# A helical minibinder against a Colletotrichum reverse transcriptase

The binder covered a patch of helix, strand and loop, mixing aromatic and charged side chains, on a reverse transcriptase from the Colletotrichum acutatum species complex. All structures and binding effects described here were inferred by computation, not observed.

Target sequence: MRVAFRRFPSPFQLMAEAYRDQPLDKLETIEGYSITPWEARINTVIDNDAVKATEAIQSGWAVRIATGSSARNGVVGYGSATMLPASLRGGGGVITASRTLDLRTEQNPYVAELAALAEAVKSLPQRLNYRAIHVFTRNKAAVLAIRNPRQQSGQREIRQLYAGVQDLQRKGNRVTLFWLPSAVESDLAQAAKAAGKESTRPNKTPQK

Starting binder sequence: HELTPDERRLRELARVRDRVTDRFVDVLAHGRSGDPAVRAELRRLNRELEQLNRAIDALMRRIRSQ

In silico complex, binder last:
């Protein structure tokens, strides 16, 4: 039906007309997702088996990070707990960090956990090279979103996490993200949860 | 100029460690729950990864001391 083509210019004609007088070097790349389809995805593991998950979080040859988020007393915050391999710690134990993020009305628990993951990766020592880095979260939705990024809430936090992981991997590190089933008890995960609760004690306010 | 022989060796060790790590992750993702052979394989891979990381650490210390 040739009449239909007269009524609707081609996509090429529409694009050419819209950009007729604009310099091509000023055209911005429009991304439909937080992570492009050709970017390497973060390696992720989701498995319900508590015995297998316990093996993963107890593997002392890896740099291990657990995260936890908290929402109470009008704020949202997160904590992390990091255990370095013995050769890197110089006698130290679990390293905890916490940060009060935002007012509670500005984030949901899913976005808070994505922010926690991104900040935990960013906070790792900059001199880590040639290490296996294992990141643990109890939030399955966060792991699924990182596995298959889409246009959804938390896009900024996913982008930040991907950028941080890419920086680590350029230094020869290997990052894997694990979902940690609730049945698995871990001192590391418990320390991360406690650090998260510290960030939402009464009178805490968001920090930079 | 390119990598020194020690730096090339370090990258090779890291590639081997990454392949063993990928096997460890694969066994975690696909191994049958409760299977004693799966648990044994995970423990074997853990021991191998511990040895690889010690070798990587030793080589990194040697490179830094030069």
């Amino acid at each position: 039906m040739r009449v239909a083509f007269r009524r609707f210019p081609s996509p090429f004609q529409l694009m050419a007309e819209a950009y007729r007088d604009q310099p091509l070097d000023k055209l911005e790349t429009i991304e439909g997702y937080s992570i492009t389809p050709w970017e390497a995805r973060i390696n992720t593991v989701i498995d319900n088996d508590a015995v297998k998950a316990t093996e993963a979080i107890q593997s002392g040859w890896a740099v291990r990070i657990a995260t936890g988020s908290s929402a109470r007393n009008g704020v949202v915050g997160y904590g992390s707990a990091t255990m370095l391999p013995a050769s890197l710690r110089g006698g130290g134990g679990v390293i905890t960090a916490s940060r009060t993020l935002d007012l509670r009305t500005e984030q949901n628990p899913y976005v808070a956990e994505l922010a926690a993951l991104a900040e935990a990766v960013k906070s790792l020592p900059q001199r880590l090279n040639y290490r296996a880095i294992h990141v643990f979260t109890r939030n399955k939705a966060a792991v699924l979103a990182i596995r298959n990024p889409r246009q959804q809430s938390g896009q900024r936090e996913i982008r930040q996490l991907y950028a941080g992981v890419q920086d680590l991997q350029r230094k020869g590190n290997r990052v894997t993200l694990f979902w940690l089933p609730s049945a698995v008890e871990s001192d590391l995960a418990q320390a991360a949860k406690a650090a998260g609760k510290e960030s939402t004690r009464p009178n805490k306010t968001p920090q930079k | 100029h390119e990598l020194t022989p020690d730096e090339r060796r370090l990258r090779e060790l890291a590639r081997v460690r990454d392949r063993v790590t990928d096997r460890f992750v694969d066994v975690l993702a696909h191994g049958r729950s409760g299977d004693p052979a799966v648990r044994a394989e995970l423990r074997r891979l853990n021991r191998e990864l511990e040895q690889l990381n010690r070798a990587i650490d030793a080589l990194m210390r040697r490179i830094r001391s030069q």

The 66-residue binder presented two helices joined by a loop. Each design was compared with the template, the best binder up to that point, and every substitution was in the binder.

## Around target Trp61 and Tyr130

Note on p.Phe24Trp: predicted affinity stayed about the same. In helix 1, Phe24 had rested against target Ala56 and Trp61, and the larger indole also reached Ser59, His134 and Phe178. However, binder Arg39 lost target Val51, and binder Leu42 lost Lys52 and Glu55, which may have offset the gain. The template was kept.

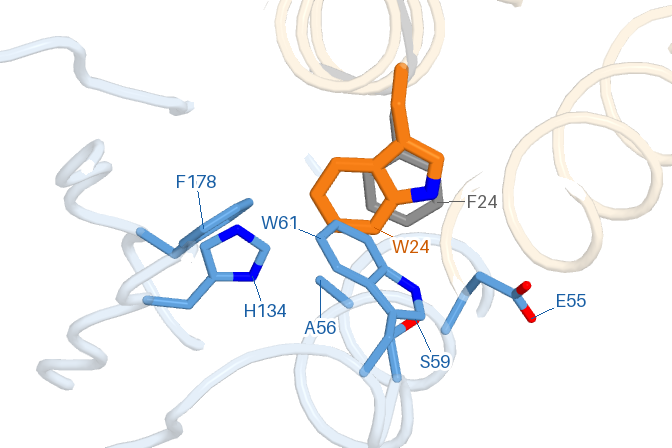
Binder p.Phe24Trp beside target Glu55, Ala56, Ser59, Trp61, His134 and Phe178, with the old side chain gray, the new one orange and target residues blue. Dashes in these pictures mark polar contacts in a single prediction; some don't hold up in repeat predictions, and the text doesn't count them.

Our model suggested that p.Leu49Ala had little effect on recognition. Alanine at this helix 2 position still touched target Trp61, so leucine's extra bulk seemed dispensable. Elsewhere, binder Asp18 gained a salt bridge to target Arg174 and binder Val25 met Thr176, while binder Met60 left Tyr130. Leu49 stayed.

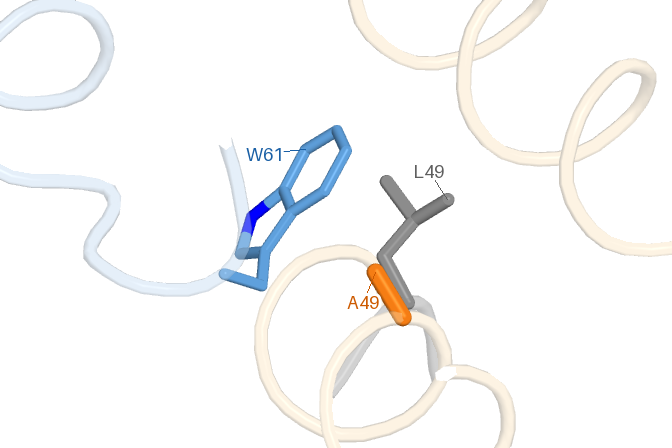
Binder p.Leu49Ala beside target Trp61.

With p.Arg17Asp and p.Val38Gln together, predicted binding deteriorated relative to the template. Arg17 in helix 1 had donated a hydrogen bond to the backbone of target Tyr130 and leaned on Arg131. The short aspartate, a poor partner for a backbone carbonyl, only grazed Tyr130. In helix 2, glutamine gave up most of valine's contact with target Lys52. Either change could have been responsible, and neither was kept.

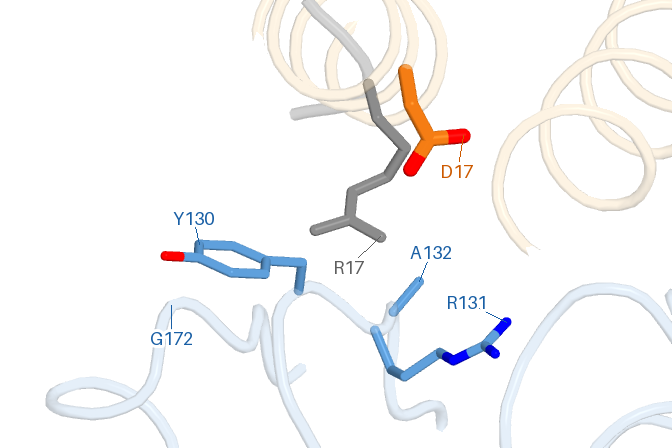
Binder p.Arg17Asp near target Tyr130, Arg131, Ala132 and Gly172.

## The charged partners Glu55 and Arg174

The model indicated that p.Arg43Lys left the interface essentially intact. Lysine in helix 2 preserved arginine's salt bridge to target Glu55, suggesting that either positive group could serve, although binder Arg39 slipped off target Val51. The template was unchanged.

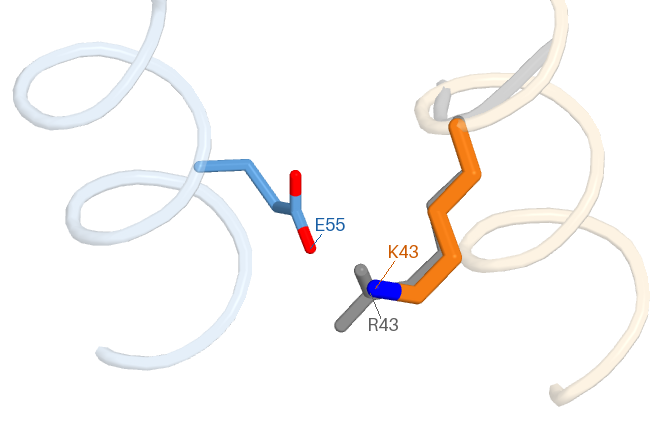
Binder p.Arg43Lys beside target Glu55.

Note on p.Asp22Glu: predicted affinity weakened. Glutamate kept this helix 1 position's salt bridge to target Arg174 and added packing against it. Binder Met60 lost target Tyr130, but that had also happened harmlessly with p.Leu49Ala, so the contacts did not explain the decline. Asp22 was retained.

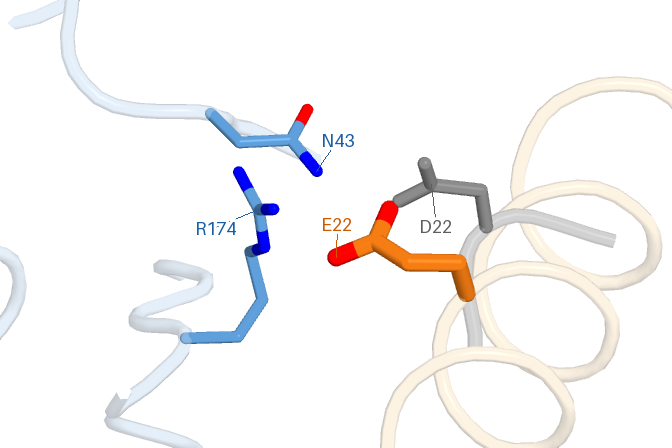
Binder p.Asp22Glu near target Asn43 and Arg174.

Our model suggested that p.Asn46Arg enhanced recognition. Asn46 in helix 2 had hydrogen-bonded to target Glu55, Ser59 and Trp61. Arginine instead formed a salt bridge with Glu55, bonded to the Gln58 backbone and lay against Trp61. A long, positive side chain probably suited this pairing of an acid and an aromatic ring. Binder Arg17 also traded its contact with target Arg131 for a bond to the Gly172 backbone, and binder Phe24 lost Ala56. This design became the template.

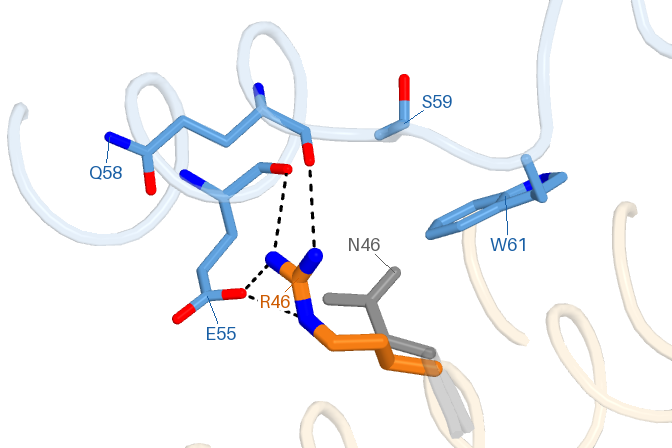
Binder p.Asn46Arg with target Glu55, Gln58, Ser59 and Trp61.

## Helix 1 along the Tyr130 loop

For p.Arg11Leu, predicted binding deteriorated. Arg11 had lain against target Tyr130, which leucine scarcely reached. Greater hydrophobicity apparently did not make up for arginine's length or charge, and Arg11 stayed.

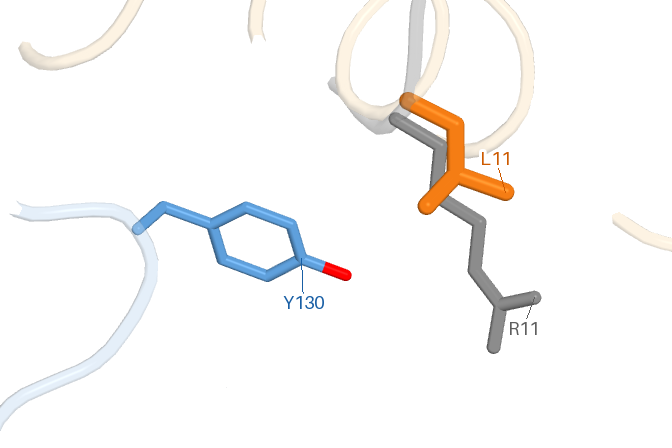
Binder p.Arg11Leu beside target Tyr130.

The model indicated that p.Ala14Gly with p.Arg17Ala greatly weakened the interface. Glycine removed the methyl group that had touched target Tyr130, and it also tends to destabilize helices. Alanine at 17 lost the hydrogen bonds to the target's Tyr130 and Gly172 backbones and made no lasting contact. Binder Val25, Glu50 and Met60 lost contacts too. The cost could not be divided between the substitutions, and both were dropped.

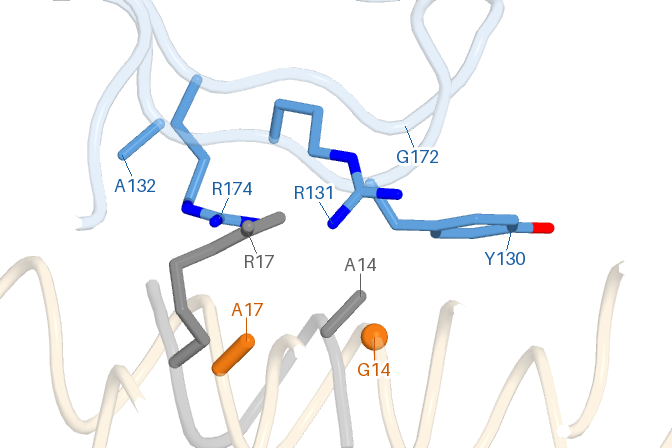
Binder p.Arg17Ala and p.Ala14Gly near target Tyr130, Arg131, Ala132, Gly172 and Arg174.

## The surface between Trp61 and His134

Note on p.Phe24Trp, now made alongside Arg46: predicted affinity improved. In this template Phe24 touched only target Trp61, whereas tryptophan spanned Ala56, Ser59, Trp61, His134 and Phe178, although binder Leu28 lost Phe178. The indole reached the same residues as in the first design, but the earlier losses at binder Arg39 and Leu42 were not reported again. Its value therefore seemed to depend on the surrounding sequence. Trp24 joined the template.

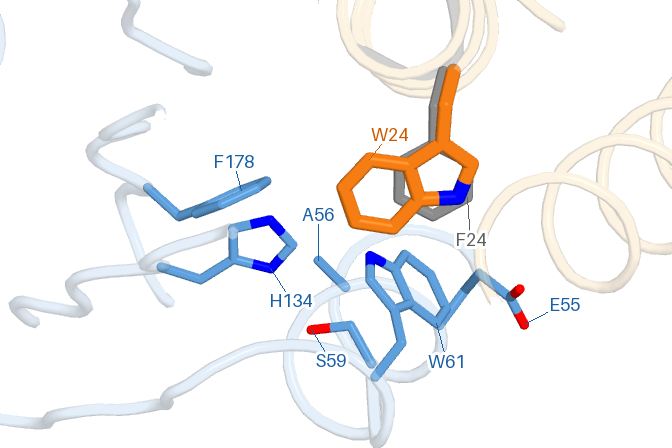
Binder p.Phe24Trp among target Glu55, Ala56, Ser59, Trp61, His134 and Phe178.

Our model suggested that p.Ala14Val with p.Thr21His enhanced recognition. Valine maintained alanine's contact with target Tyr130. Thr21, further along helix 1, had only brushed target Arg174 and Thr176, whereas histidine packed against Trp61, His134 and Arg174 and hydrogen-bonded to His134. A polar ring plausibly suited this partly aromatic, partly charged spot, though neither substitution was tested alone.

Binder Asp18 also gained a salt bridge to target Arg174, and binder Trp24 gained packing and a hydrogen bond with Glu55. The binder's bonds to target Gly172 and Asp49 and its contact with Val45 were lost. Both substitutions were carried forward.

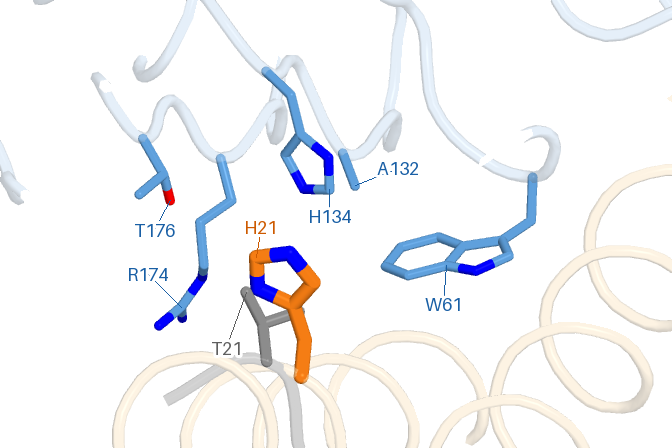
Binder p.Thr21His among target Trp61, Ala132, His134, Arg174 and Thr176.

## The binder's loop and helix 2

For p.Ser33Thr, predicted binding persisted about unchanged. Both serine and threonine at this loop position touched target Asp49, and the added methyl group found no new partner. Ser33 stayed.

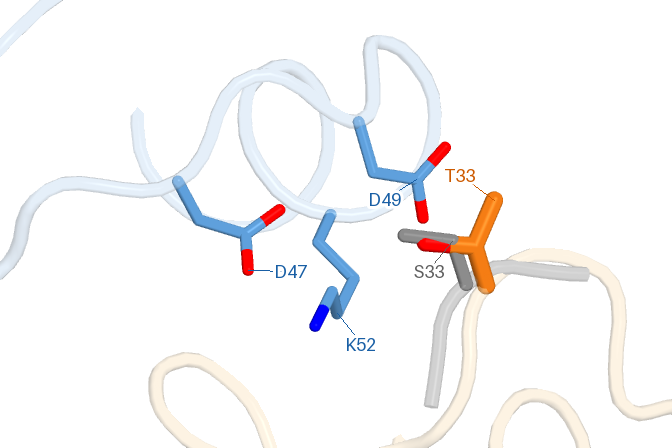
Binder p.Ser33Thr near target Asp47, Asp49 and Lys52.

The model indicated that p.Leu49Tyr greatly weakened the interface. Tyrosine kept leucine's contact with target Trp61 and added a hydrogen bond to the Ala132 backbone, but binder Trp24 lost its hold on target Glu55 and Ser59. Since alanine had been tolerated here in an earlier template, the likeliest inference was that the bulky ring crowded its neighbours around Trp61. Leu49 was retained.

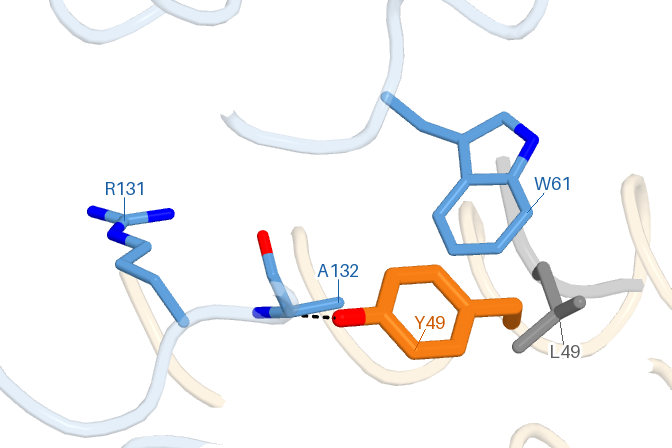
Binder p.Leu49Tyr near target Trp61, Arg131 and Ala132.

Note on p.Gly34Leu: predicted affinity remained much as it was. Neither residue at this loop position engaged the target consistently. Neighbouring binder Ser33 exchanged packing on target Asp49 for a hydrogen bond and touched Val51, with no evident benefit. The template stood.

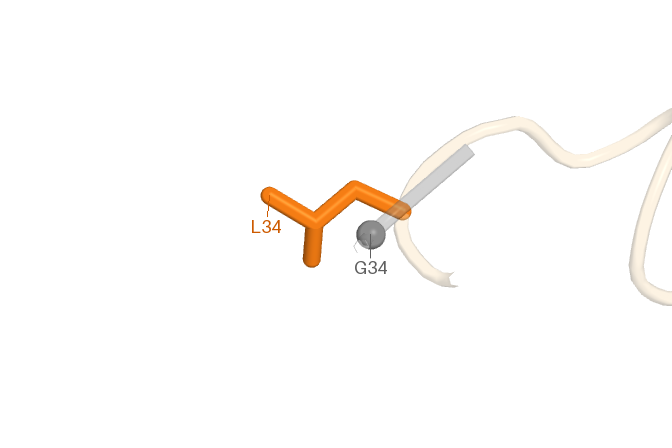
Binder p.Gly34Leu, with no target residue near enough to be drawn.

## The Tyr130 and Ser87 loops

Our model suggested that p.Arg17Lys had little effect on recognition. Lysine preserved the hydrogen bond to the backbone of target Tyr130, which both the aspartate and alanine designs had lost. This fitted a preference for a long, positive donor. Binder Trp24 lost target Glu55 here without a clear penalty, so that loss alone probably did not account for the p.Leu49Tyr result. Arg17 stayed.

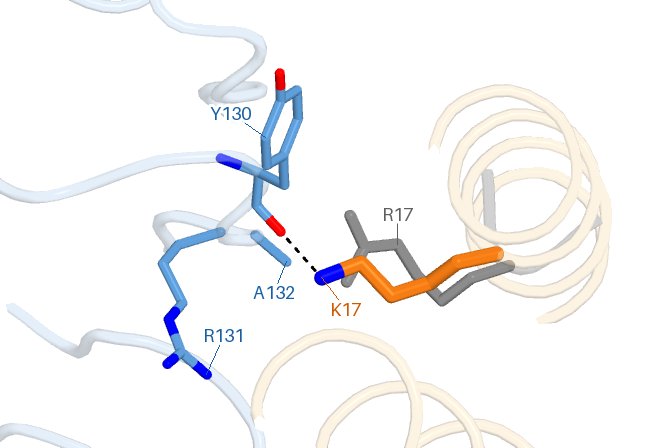
Binder p.Arg17Lys near target Tyr130, Arg131 and Ala132.

For p.Arg61Lys, predicted binding persisted about unchanged. Near the end of helix 2, both side chains only skimmed target Ser87, so the exchange had little to disturb. It was not adopted.

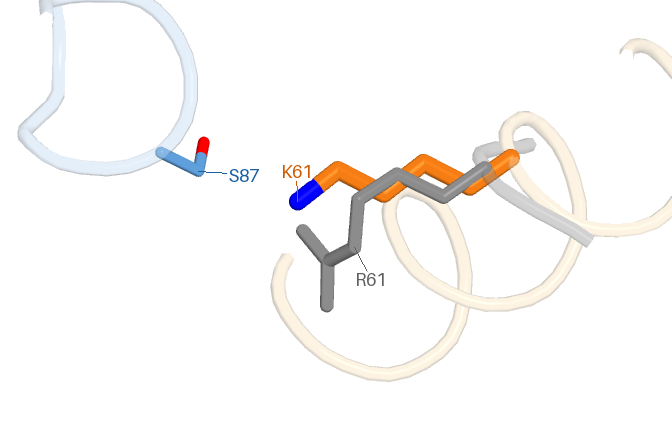
Binder p.Arg61Lys beside target Ser87.

## What the target favored

The best design carried p.Ala14Val, p.Thr21His, p.Phe24Trp and p.Asn46Arg. It was predicted to bind far better than the starting binder, with a confidently modelled interface.

Final binder sequence: HELTPDERRLRELVRVRDRVHDRWVDVLAHGRSGDPAVRAELRRLRRELEQLNRAIDALMRRIRSQ

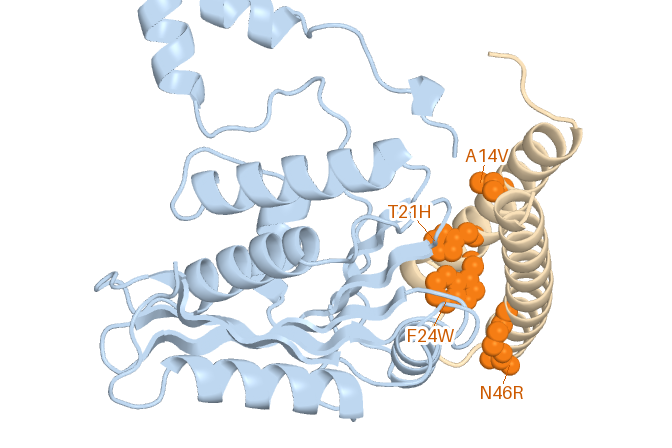
The final complex, with the target pale blue, the binder pale orange and side chains that differ from the start shown as orange spheres.

The predictions favored rings in helix 1 around target Trp61 and His134: tryptophan at binder position 24, once arginine at 46 paired with target Glu55, and histidine at 21, introduced together with Val14. Along target Tyr130, they favored arginine over leucine at binder position 11, a small hydrophobic residue at 14, and arginine or lysine at 17. Target Arg174 was met by binder Asp18 and Asp22. Binder Leu28 against the target's helix and Asp57 against Ser87 and Arg131 also supported the modelled interface, but were never varied.

The substitutions tried at binder positions 33, 34, 43 and 61 made little predicted difference. The predictions argued against tyrosine at 49, glutamate at 22, and the paired changes that shortened residue 17 while placing glycine at 14 or glutamine at 38. Added contacts alone did not guarantee better predicted binding.